Biochemist: The target is UPF0147 protein QT00_C0002G0402: MCMQLVNNMEMDEINRLLDEINEDRTVPRNIRNLVQEAKNNLNGKQELPVRINSAISILDEVSNDSNIPIYSRTQIWNIVSMLEVMNERAKV

The starting minibinder is: SSLVDEIIKVLERLAKMAKAAGNDDAAKKIEKLIEIIRNNPDDIDVLFDVASSVHRYTSGLGPSEEIIELRREFRSLVARAIIKLESQ

Structural biologist: Every structure and outcome here is a computed prediction, not a laboratory measurement.

Biochemist: What do R71Q and R75Y do in the binder's fourth helix?

Structural biologist: R71 forms a salt bridge with target D60, and R75 with target E84. The variant comes out behind the starting design in the prediction. It has no reliable placement on the target, perhaps because neutral side chains cannot replace those charge pairs.

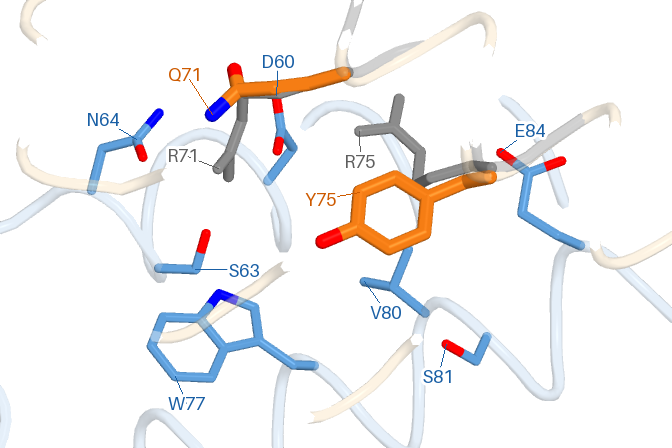
R75Y and R71Q overlaid on the earlier pose near target D60 and E84, with old side chains gray, new ones orange and target residues blue. Dashes in these pictures mark polar contacts in a single prediction; the text counts only contacts that most of the models share.

Biochemist: What about S59R with E86A?

Structural biologist: Binder S59, in helix 3, grazes target N64 and W77, while E86, in helix 4, pairs with target R89. These substitutions are expected to hurt. The binder's position becomes uncertain, so blaming the missing salt bridge is only a guess.

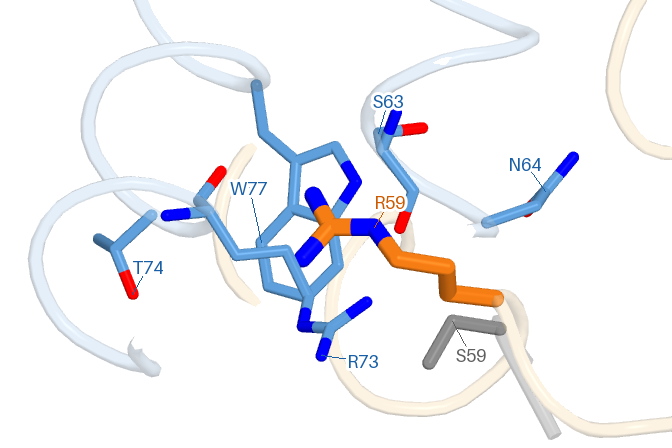
S59R overlaid on the earlier pose near target N64, R73 and W77.

Biochemist: And R71Q with R75D?

Structural biologist: This replaces the arginines facing target D60 and E84, and is predicted to weaken binding. No dependable complex emerges, but aspartate would plausibly be repelled by that acidic patch.

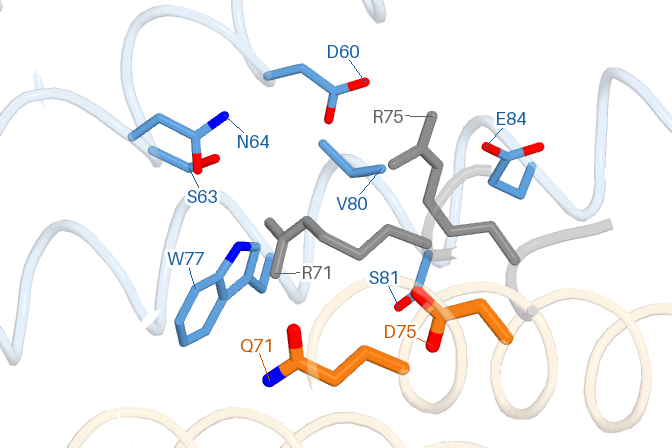
R75D and R71Q with target D60, V80 and E84.

Biochemist: How do S59P and R80H fare?

Structural biologist: Binder S59 has only glancing contacts, and R80, in helix 4, rests against target E88. The prediction puts this variant behind, leaving the starting design as the running best. Its contacts cannot be trusted, though proline, lacking a backbone amide hydrogen, may disturb helix 3.

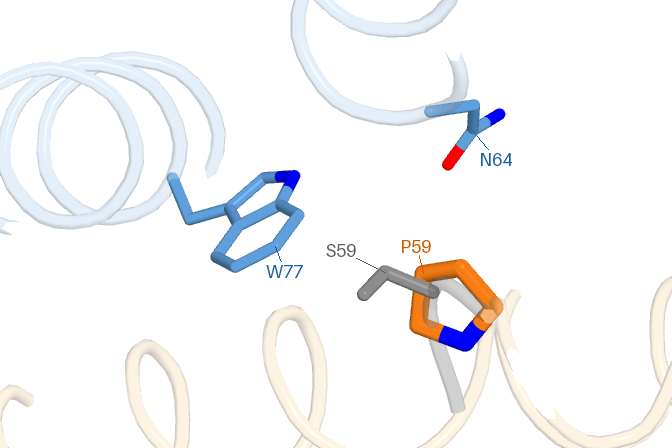
S59P beside target N64 and W77.

Biochemist: What happens with R56E and I68K?

Structural biologist: Binder R56, in helix 3, lies against target W77, while I68, in helix 4, has no consistent partner. The variant comes out far ahead in the prediction and becomes the running best. E56 forms a salt bridge with target R73, whereas K68 makes no stable contact. Replacing a positive charge with a negative one near that arginine probably explains the gain, although the substitutions arrive together.

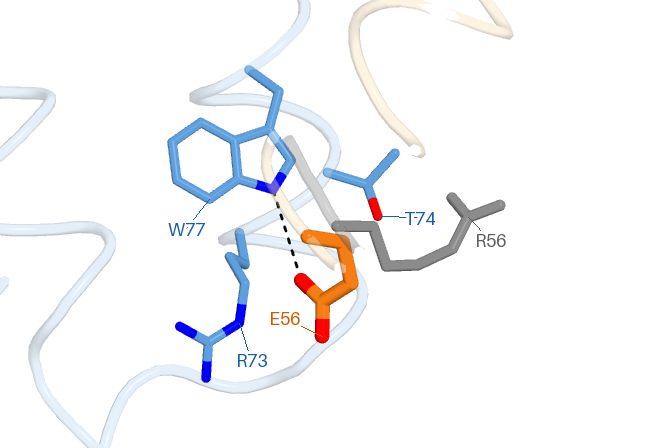
R56E with target R73, T74 and W77.

Biochemist: Suppose F48Y and A81K are added?

Structural biologist: Binder F48, in helix 3, sits against target S81 and M82; A81, in helix 4, has no lasting contact. The pair is expected to help, and both carry forward. Y48 keeps the same neighbours, K81 finds no target partner, and binder R75 loses its salt bridge to target E84. These contacts do not explain the improvement.

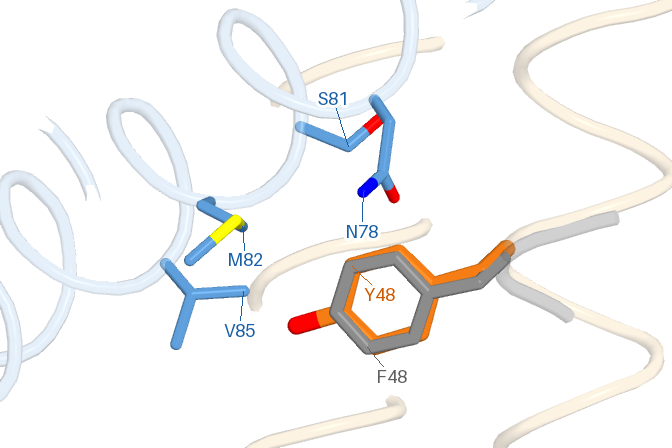
F48Y with target S81, M82 and V85.

Biochemist: What about E56Q and S76D?

Structural biologist: Binder E56 pairs with target R73, and S76, in helix 4, hydrogen-bonds to target E88. Binding is predicted to weaken greatly. Q56 lies against target W77 without the salt bridge. D76 pairs with target K91 but brings its negative charge close to E88. Either cost could outweigh the new bridges, which also link binder R75 to target D60 and E84.

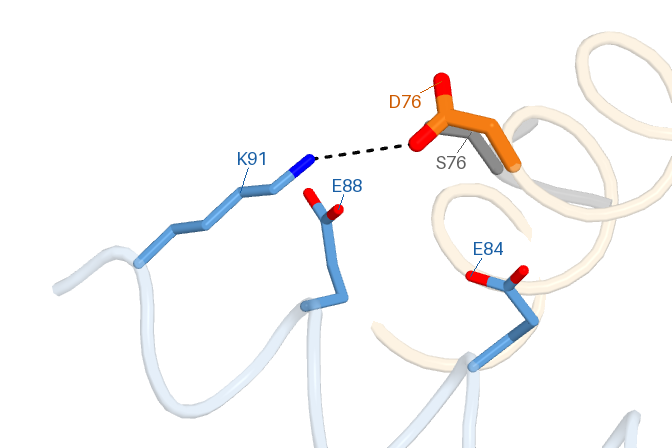
S76D with target E84, E88 and K91.

Biochemist: And R75H with I83V?

Structural biologist: In binder helix 4, R75 contacts target E84, and I83 meets target V85, E88 and R89. This variant falls behind the running best in the prediction. H75 still touches E84, but the shorter V83 loses V85. Binder E56 and S76 also lose their bonds to target R73 and E88, so the cost may be indirect.

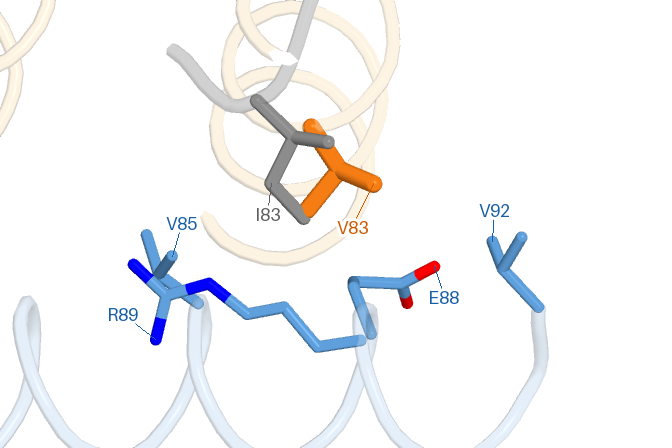
I83V with target V85, E88 and R89.

Biochemist: What do S52E and R71P do?

Structural biologist: Binder S52, in helix 3, skims target T74, W77 and N78, while R71 pairs with target D60. The substitutions are expected to hurt badly. No trustworthy arrangement emerges. Proline removes a charge partner and may distort helix 4, but the glutamate could contribute too.

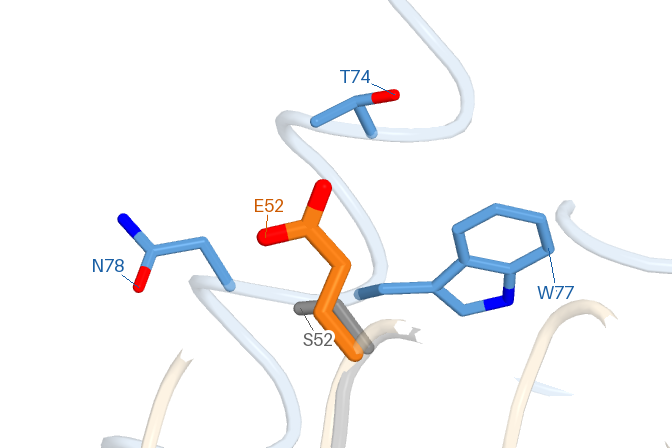
S52E with target T74, W77 and N78.

Biochemist: How about E56R with S76G?

Structural biologist: The old binder residues bond to target R73 and E88, respectively. Replacing them leaves the variant far behind in the prediction. R56 returns to target W77 with no bridge to R73, and G76 hardly reaches target E84 and E88. The charge reversal is a likely cause, though glycine may also loosen its helix.

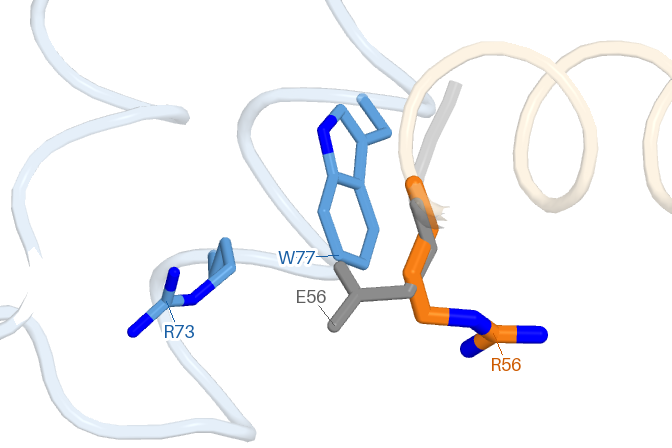
E56R beside target R73 and W77.

Biochemist: What comes of S59F with I83V?

Structural biologist: Binder S59 only brushes target N64 and W77, and I83 touches target V85, E88 and R89. This combination is predicted to strengthen binding and becomes the running best. F59 settles against target N64, R73 and W77, and binder loop residue P63 reaches N64. V83 again loses V85, and other contacts go, including binder R71's bridge to target D60. Since I83V also appears in a losing variant, the ring's broader packing is the likelier benefit.

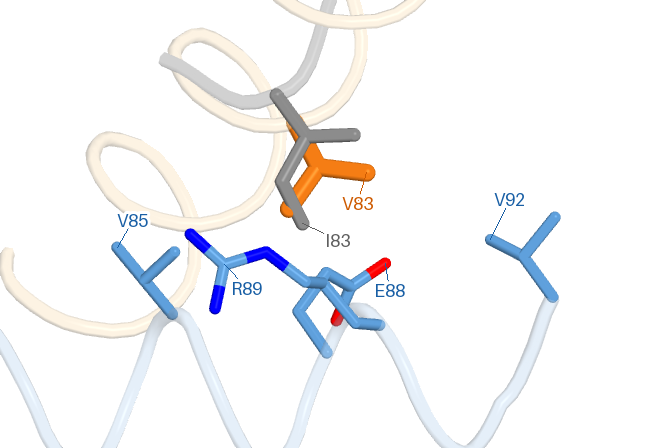
I83V with target V85, E88, R89 and V92.

Biochemist: And Y48L with F59R?

Structural biologist: Binder Y48 now covers target S81, M82 and V85, while F59 covers target N64, R73 and W77. The prediction is about level, so the running best stands. L48 merely grazes S81. R59 hydrogen-bonds to the backbone of target S63 and D65 and lies against R73 despite their like charges. Those bonds, and binder R71's restored bridge to target D60, may offset the lost aromatic packing.

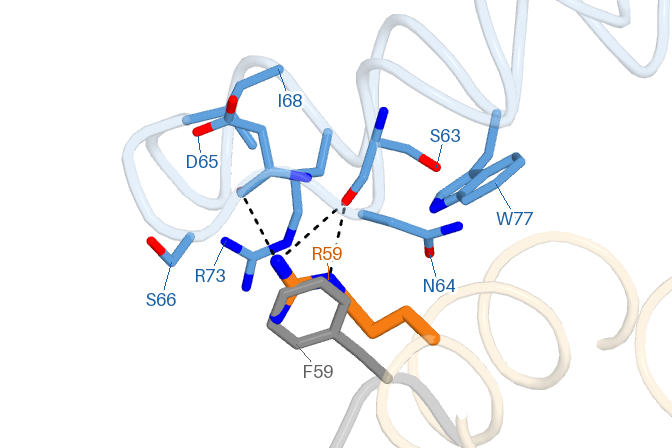
F59R with target S63, D65 and R73.

Biochemist: What about E56R and R75S?

Structural biologist: Binder E56 pairs with target R73 and touches W77. R75 now bridges target D60 and E84 and leans on V80. A large loss of binding strength is predicted. R56 retains only W77, and S75 has no persistent contact. Giving up complementary charges on both helices probably accounts for it.

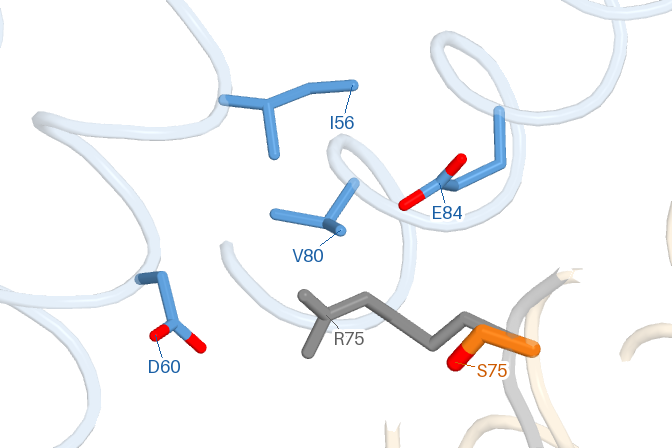
R75S with target D60, V80 and E84.

Biochemist: How do S52V and E69A fare?

Structural biologist: Binder S52 here hydrogen-bonds to target N78, while E69, in helix 4, has no regular partner. The variant comes out ahead in the prediction, and both substitutions are kept. V52 nestles against target W77 and N78, and A69 stays unengaged. Nonpolar packing beside the tryptophan may be worth more than the hydrogen bond, but neither substitution appears alone.

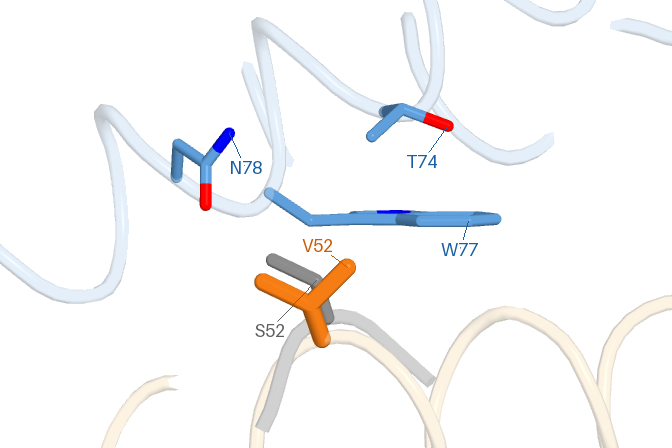
S52V with target T74, W77 and N78.

Biochemist: What happens with A79P and E86K?

Structural biologist: In binder helix 4, A79 fits against target E84 and V85, and E86 pairs with target R89. These substitutions are expected to hurt considerably. P79 keeps its neighbours, while K86 pairs with target E10 but sits near the positive R89. Binder P63 and R71 lose their contacts with target N64, and binder K68 loses a bridge to target E61. Helix strain and repulsion could both be responsible.

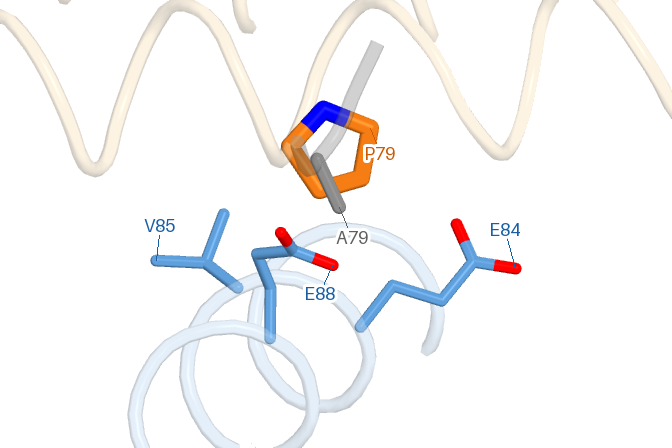
A79P with target E84, V85 and E88.

Biochemist: And Y48D with I82L?

Structural biologist: Binder Y48 contacts target S81 and V85, and I82, in helix 4, also meets V85. The prediction places this variant far behind. D48 has no stable contact, L82 scarcely reaches V85, and binder V52 and K68 lose their target contacts. Stripping nonpolar cover from V85 may loosen the wider interface.

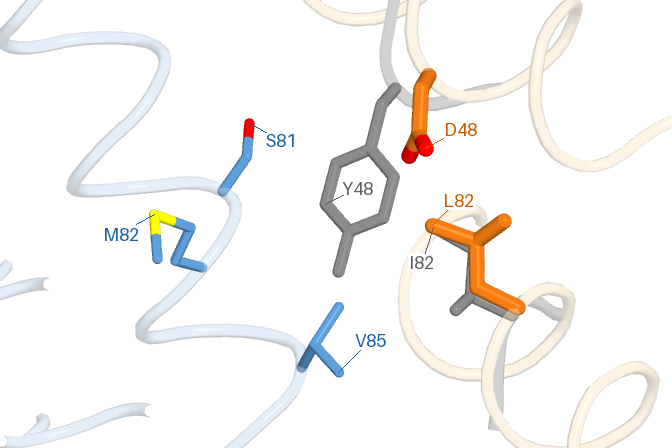
Y48D and I82L with target S81, M82 and V85.

Biochemist: Which design is best overall?

Structural biologist: The one carrying F48Y, S52V, R56E, S59F, I68K, E69A, A81K and I83V. It comes out far ahead of the start in the prediction, with a confidently modelled interface: SSLVDEIIKVLERLAKMAKAAGNDDAAKKIEKLIEIIRNNPDDIDVLYDVAVSVHEYTFGLGPSEEIKALRREFRSLVARKIVKLESQ

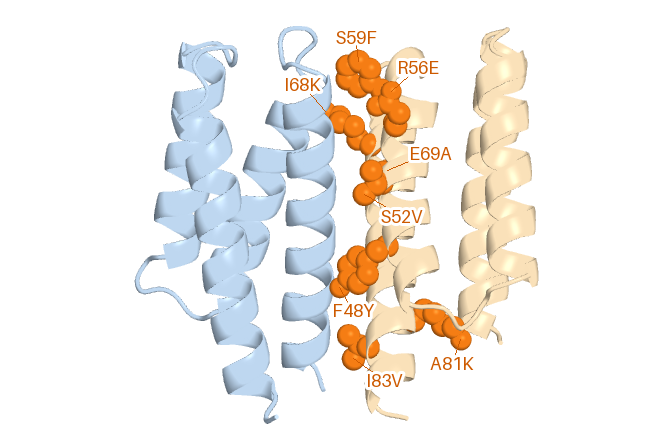
The whole final complex, with the target pale blue, the binder pale orange and side chains that differ from the start as orange spheres.

Biochemist: What does this target want from a binder?

Structural biologist: The predictions favor matched charges around a packed centre. The best-supported choice is glutamate at binder position 56, facing target R73: every variant replacing it falls far behind, though always alongside another substitution. Binder R75 and K68 complement target D60, E84 and E61, binder E86 complements target R89, and binder R71 hydrogen-bonds to target N64.

For packing, they favor binder V52, H55 and aromatic F59 around target W77, although arginine at 59 can be tolerated. Aromatic Y48, small A79 and nonpolar I82 on the binder cover target V85, while binder R80 and V83 meet target E88. The predictions argue against prolines in the contacting helices, acids at binder positions 48, 75 and 76, and positive charges at 56 and 86.